Engineer: This site on deoxyribose-phosphate aldolase from Bacillota mixes exposed strand backbone, greasy helix side chains and charges of both signs. How does a 93-residue minibinder satisfy all three?

The target is: MSLARMIDHTLLRADATEAEVKKLTEEAKTYEFASVCVNPTWVKFSAEQLKGTTVKVCTVIGFPLGASTSAVKAFEAQDAIANGATEVDMVINIGALKDKNDRVVEQDIKAVVEAAKGKALVKVIIETCLLTDEEKERACRLSVQAGADFVKTSTGFSTGGATPEDIRLMRQTVGPDIGVKASGGVRSSKI

The starting binder is: QRSFDIDFMREIFADYGIDLDEVIDLDELESGDFDWDPSLDSRGDSETFELTVYPREDVDEEPFLESVLDLVEGFGPKLREAGMRFRVITVVN

Predicted complex (target, then binder):
Amino acid sequence: MSLARMIDHTLLRADATEAEVKKLTEEAKTYEFASVCVNPTWVKFSAEQLKGTTVKVCTVIGFPLGASTSAVKAFEAQDAIANGATEVDMVINIGALKDKNDRVVEQDIKAVVEAAKGKALVKVIIETCLLTDEEKERACRLSVQAGADFVKTSTGFSTGGATPEDIRLMRQTVGPDIGVKASGGVRSSKI
Amino acid sequence: QRSFDIDFMREIFADYGIDLDEVIDLDELESGDFDWDPSLDSRGDSETFELTVYPREDVDEEPFLESVLDLVEGFGPKLREAGMRFRVITVVN
């Protein structure tokens, strides 16, 4: 298996053009990367460009704010999967989490999980830099209860990333079977 | 941009029983023509070390991707021998 298959190739800029997404997919195809990650409007185009290749398509849901309604997130996930995505990264409803409205948080994640069931991996971004330790623990627990495949620390669009303490807390909370993705640094919100 | 937190990386790897200095050439990472952030993706008995990499402003995309491929070639086999997978996430801006 090519070493290039360790590479996921990402373009999530708001002003990305078709020419730029085409270039992204051509690079992924030429080098045989594992995946491309694009905003939802580019999923169908990317999948068409990558037809007949092994390159997978990843997209984002309710990204980066997590503030879309659950029905909209579910439809966004369904639409992306129908257009060729095999991985979806959703953002948790941060405000509902802070309000301790756990039912809303869990149902929001579950709606995306059900839309993706049997078709795509679901990763839940909790945006640790905006959360207290209690909120991080609760977000991870609710993600597991809702059926997520992974929890992630950060969107890359906020002010901070994971700490070693965050990674330990998240791993402890979700147990050994749920993925934990964490990052040590953050670029500015202009990403 | 950002400083690499070598102690953060060592601490994470140590939690998994892995000596970072035996598997990663940190001089090679620090000398690269890209900015990078480490992360860890663990699931069951399976560990994947991930690096998110960004081209520096004055580096064209083709040289950047060549540097990423060199990184994967250098670190991938070493991490695999240590029982850890390696993944690189490129962010084109």

Analyst: All structures and binding effects here are predicted; no binder has been made or tested. The binder's first and third strands hydrogen-bond to target strands, while its first and third helices rest against target helices. Each step alters the best design so far and is compared with it.

Engineer: Start with the binder's Pro38 to Ile and Val72 to Leu. Pro38, in the first strand, bonds backbone to backbone with target Gly184. Val72, in the third helix, packs against target Leu3, Met6 and Ile7.

Analyst: The pair ranks about level, so the starting design stays. Ile38 preserves the backbone bond, while Leu72 touches target Leu3 and Ile7 but loses Met6.

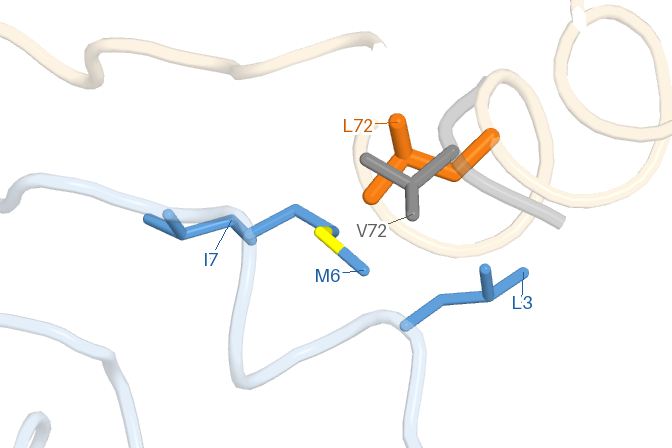
Val72 to Leu beside target Leu3, Met6 and Ile7, with the old side chain gray, the new one orange and target residues blue. Here and below, any dashes link polar atoms that lie close in one sampled model; the discussion ignores those that don't recur across predictions.

Engineer: What about Val92 to Leu? This loop residue makes a backbone hydrogen bond with target Thr10.

Analyst: The modelled interaction gets stronger, and the change is kept. Leu92 holds that bond and also packs against target His9 and Leu24. Its extra reach probably covers surface that valine leaves open.

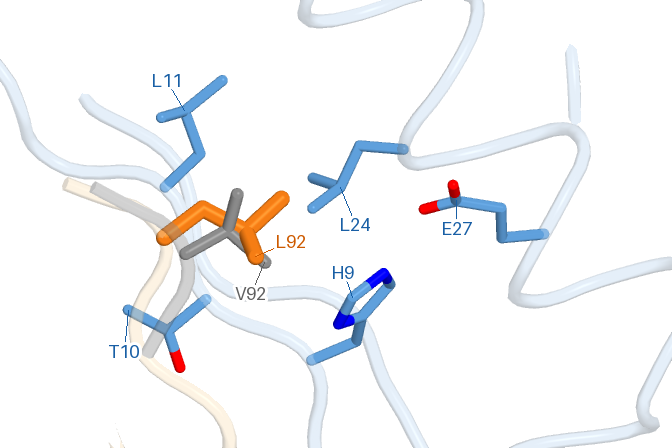
Val92 to Leu near target His9, Thr10 and Leu24.

Engineer: Next come Arg2 to Thr and Thr90 to Lys. Arg2 sits near the like charge of target Lys190. Thr90, in the third strand, hydrogen-bonds to target Asp8, His9 and Thr10.

Analyst: This version underperforms in silico and is dropped. Thr2 makes no lasting contact. Lys90 gains a salt bridge to target Glu27 but loses one bond to the backbone of target Asp8. Threonine may suit this strand pairing better, though the two changes cannot be separated.

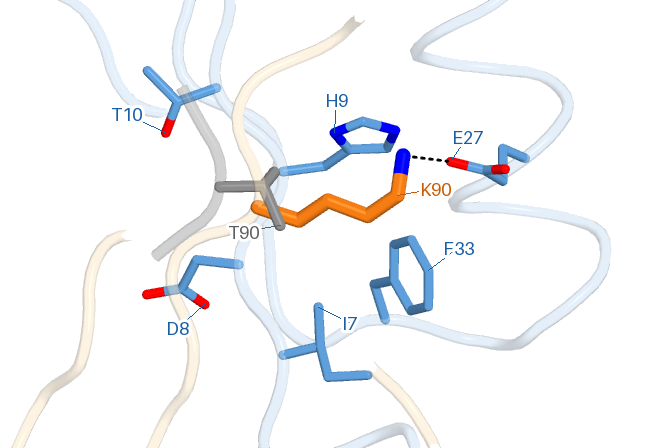
Thr90 to Lys with target Asp8, His9, Thr10 and Glu27.

Engineer: And Glu73 to Ala, where the third helix leans on target Leu3?

Analyst: Predicted affinity is essentially unchanged, and Glu73 stays. Alanine only grazes that leucine, suggesting the glutamate's contact contributes little.

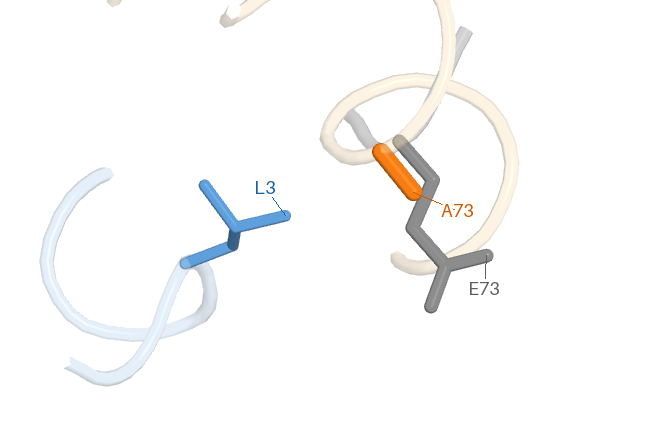
Glu73 to Ala next to target Leu3.

Engineer: Take Asp41 to Ile with Ile89 to Val. Asp41, in the first strand, lies against target Phe150. Ile89, in the third, just brushes target Asp8, Thr10 and Lys181.

Analyst: The design ranks far higher, and both changes carry forward. Ile41 packs against target Lys181, Val89 remains in faint contact, and the binder's Ser39 now hydrogen-bonds to target Ser183. Isoleucine favors strands and avoids the cost of stripping water from a carboxylate, which may explain the gain, but neither change is isolated.

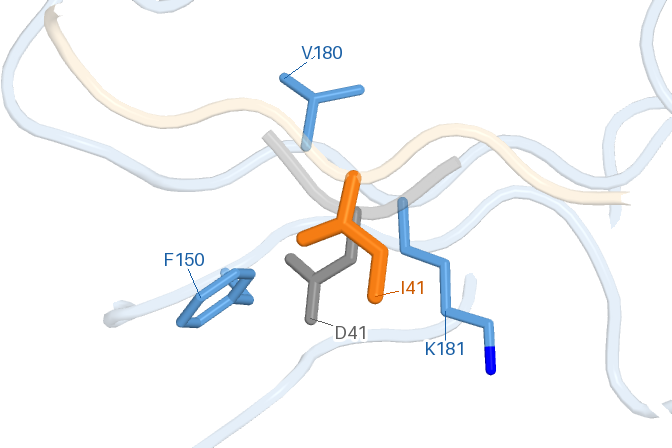
Asp41 to Ile with target Phe150, Val180 and Lys181.

Engineer: Suppose we then change Val89 to Leu, given its light touch on target Asp8 and Thr10.

Analyst: The ranking holds steady, so valine remains. Leu89 packs against target Asp8 without apparent benefit; either aliphatic side chain seems acceptable.

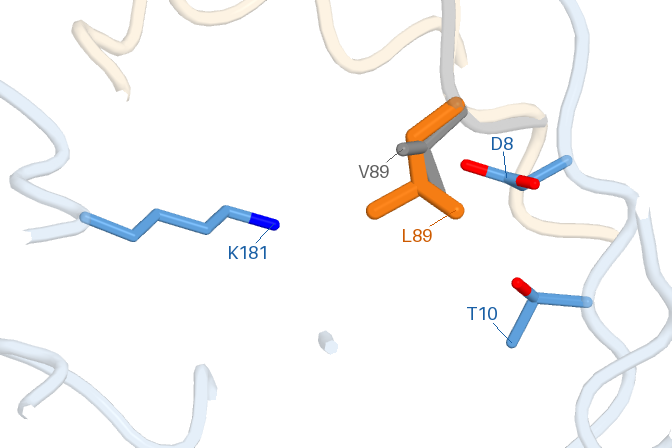
Val89 to Leu near target Asp8, Thr10 and Lys181.

Engineer: How about Arg2 to Asp with Ser42 to Trp? Arg2 is now close to target Arg187. Ser42, in the first strand, hydrogen-bonds to target Arg171 and the backbone of Val180.

Analyst: The modelled interaction is about as strong as before, and neither is adopted. Asp2 finds no steady partner. Trp42 keeps the backbone bond and trades the other for packing against target Ile167, Met170, Arg171, Val180 and Ala182. There appears to be room for a ring, but more contact brings this pair no advantage.

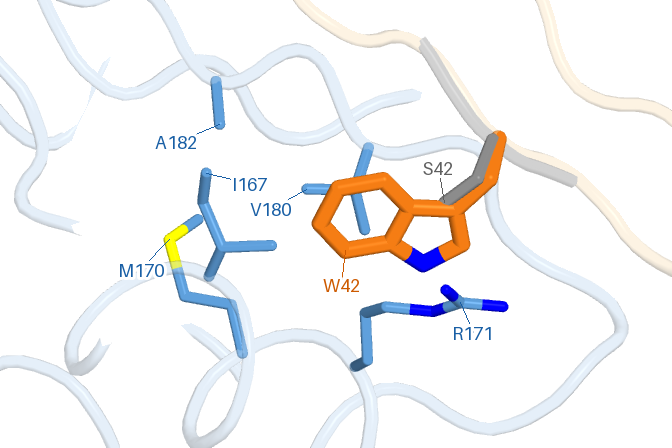
Ser42 to Trp among target Ile167, Met170, Arg171, Val180 and Ala182.

Engineer: Consider Phe8 to Tyr with Arg43 to Leu. Phe8, in the first helix, packs against target Pro164, Ile167, Ser183 and Gly184. Arg43, in the first strand, touches target Phe150, Asp177 and Gly179, and hydrogen-bonds to that aspartate's backbone.

Analyst: This is expected to be a weaker binder, so both revert. Of those partners, Tyr8 retains only Pro164. Leu43 touches target Asp177, Ile178 and Gly179 but loses Phe150 and the hydrogen bond. A hydroxyl may fit poorly in the first spot, and leucine lacks arginine's side-chain donors in the second; either could be responsible.

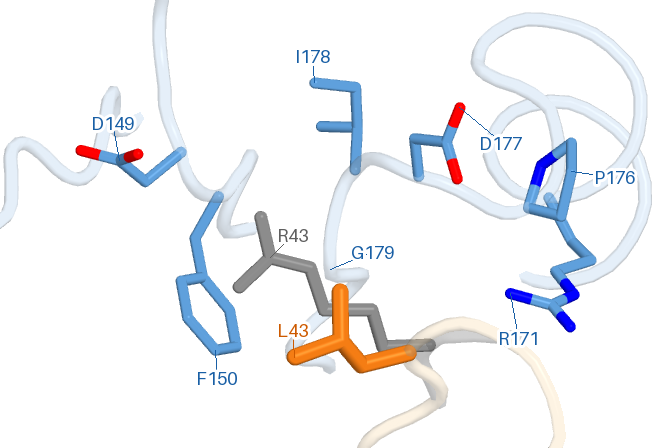
Arg43 to Leu with target Phe150, Asp177, Ile178 and Gly179.

Engineer: What happens with Ser42 to Thr plus Glu73 to Ala? The serine bonds to target Arg171 and Val180, and the glutamate rests on target Leu3.

Analyst: Together they outperform the best design so far in silico and replace it. Thr42 keeps just the backbone bond to target Val180, and Ala73 hardly reaches target Leu3. The new contacts at these positions don't explain the gain. Alanine alone was neutral in an earlier background, which points tentatively to threonine, whose branched side chain may steady the strand.

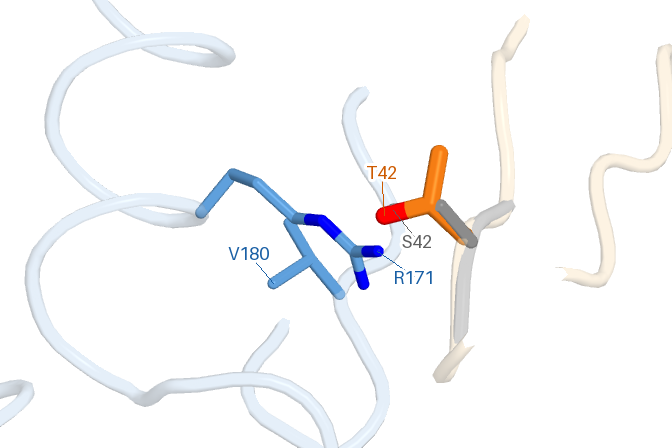
Ser42 to Thr beside target Arg171 and Val180.

Engineer: And Val72 to Leu by itself? Valine still sits against target Leu3, Met6 and Ile7.

Analyst: Predicted affinity is lower, and valine stays. Leu72 touches the same residues, while the binder's distant Glu11 loses its salt bridge to target Arg168. The larger side chain may nudge the binder out of position, a cost not evident in its earlier pairing with Ile38.

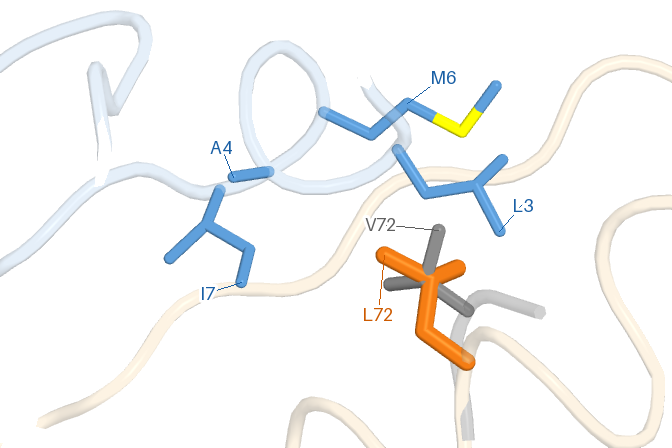
Val72 to Leu against target Leu3, Ala4, Met6 and Ile7.

Engineer: In the first helix, Asp5 hydrogen-bonds to the backbone of target Gly185. What does Asp5 to Asn do?

Analyst: It ranks much the same and is set aside. Asn5 only skims target Gly184, Gly185 and Val186, so that bond seems dispensable.

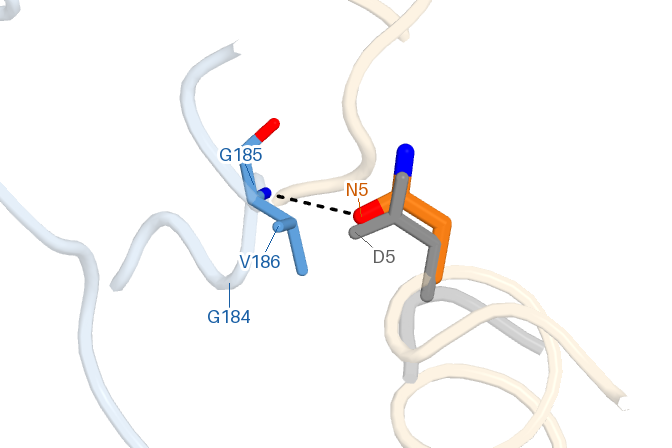
Asp5 to Asn near target Gly184, Gly185 and Val186.

Engineer: Now Pro38 to Tyr, at the backbone bond to target Gly184.

Analyst: The modelled interaction gets weaker, so proline remains. Tyr38 keeps the bond and adds packing and a hydrogen bond with target Arg187. However, the binder's Phe8 loses target Gly184, and its Leu40 loses target Ile167. Since isoleucine seemed tolerated here, the likely trouble is the bulky ring disturbing nearby packing.

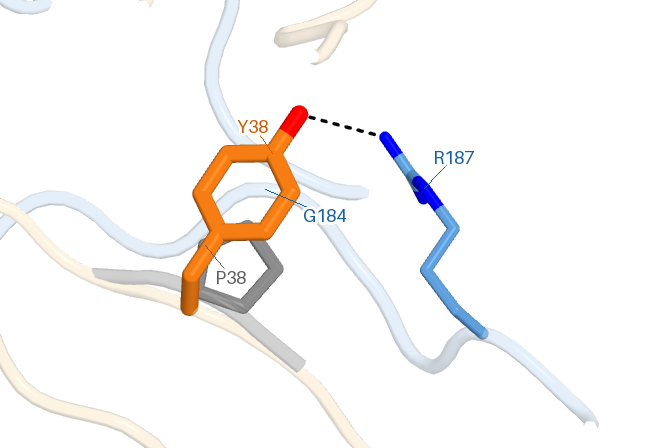
Pro38 to Tyr with target Gly184 and Arg187.

Engineer: Try Glu57 to Arg with Val72 to Leu. Glu57 is in a loop with no regular target contact; Val72 meets target Leu3, Met6 and Ile7.

Analyst: That combination ranks lower and is discarded. Arg57 finds no partner either, Leu72 loses target Met6, and the binder's Phe8 loses target Thr163 and Gly184. Leucine is the likelier cause, given its result alone.

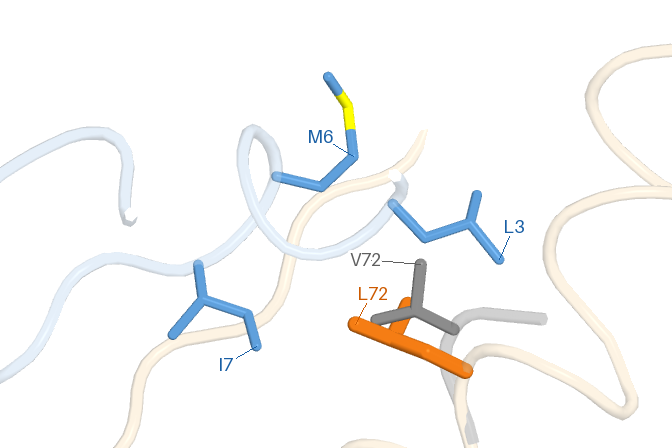
Val72 to Leu alongside target Leu3, Met6 and Ile7.

Engineer: What of Arg56 to Ala with Val72 to Leu? Arg56 is another loop residue without a steady partner, and Val72 has the same contacts.

Analyst: It too underperforms in silico and is not kept. Ala56 stays free of the target, while Leu72 and Phe8 lose the same contacts as in the previous step. The repetition suggests that the shared leucine is responsible.

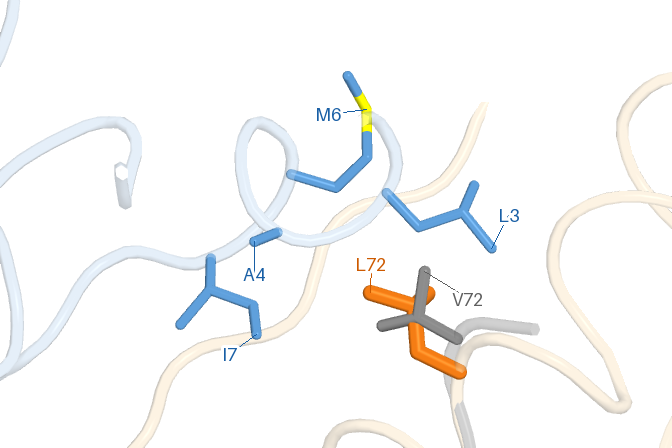
Val72 to Leu near target Leu3, Ala4, Met6 and Ile7.

Engineer: Glu61, in the third helix, lies against the like charge of target Glu27. How does Glu61 to Gln fare?

Analyst: Predicted affinity hardly moves, so glutamate stays. Gln61 hydrogen-bonds to target Glu27 and packs against target Lys23. Water may already soften the repulsion, leaving little to gain.

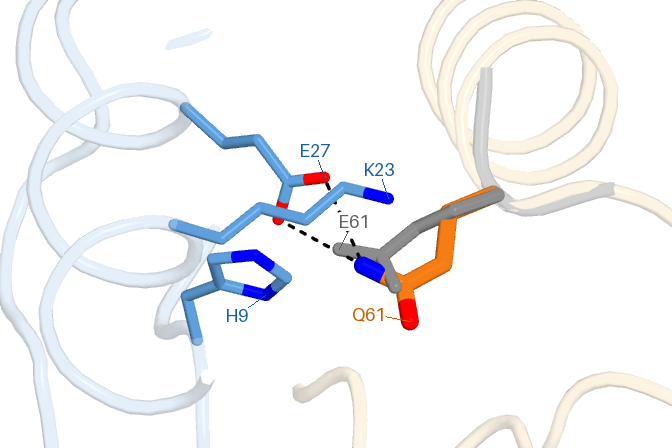
Glu61 to Gln with target His9, Lys23 and Glu27.

Engineer: Which design comes out best overall?

Analyst: The one combining Val92 to Leu, Asp41 to Ile, Ile89 to Val, Ser42 to Thr and Glu73 to Ala. It ranks far higher than the start, with a confidently predicted interface.

Its sequence is: QRSFDIDFMREIFADYGIDLDEVIDLDELESGDFDWDPSLITRGDSETFELTVYPREDVDEEPFLESVLDLVAGFGPKLREAGMRFRVVTVLN

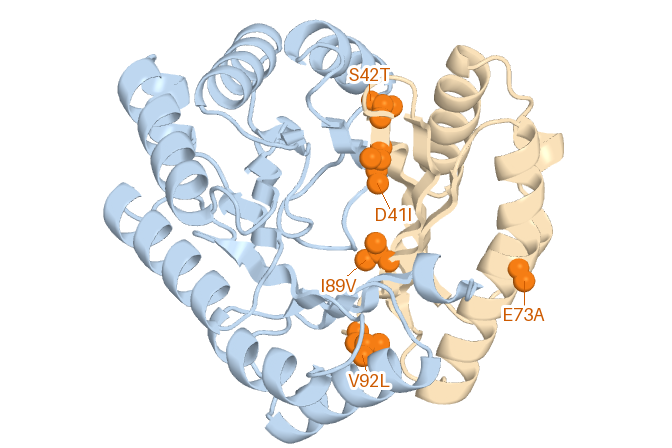
The whole final complex, with the target pale blue, the binder pale orange and side chains that differ from the start as orange spheres.

Engineer: So what does this target want from a binder?

Analyst: The predictions favor two backbone pairings: binder positions 38 to 44 along target residues 176 to 184, and positions 88 to 92 along target Met6 to Thr10. Branched Ile41 and Thr42 suit the first, though each arrived with another change. On the second, Leu92 covers target His9 and Leu24, and position 89 accepts valine or leucine.

The models also favor compact Val72 against target Leu3, Met6 and Ile7. With less certainty, they support Phe8 against target Pro164 and Ile167, and the hydrogen bonding of Arg43 and Thr90. Salt bridges from the binder's Glu11 and Asp15 to target Arg168, and from its Arg87 to target Asp8, persist but are not probed directly.

The predictions argue against leucine at 72, tyrosine at 38, and assuming that an added contact helps when it may displace others.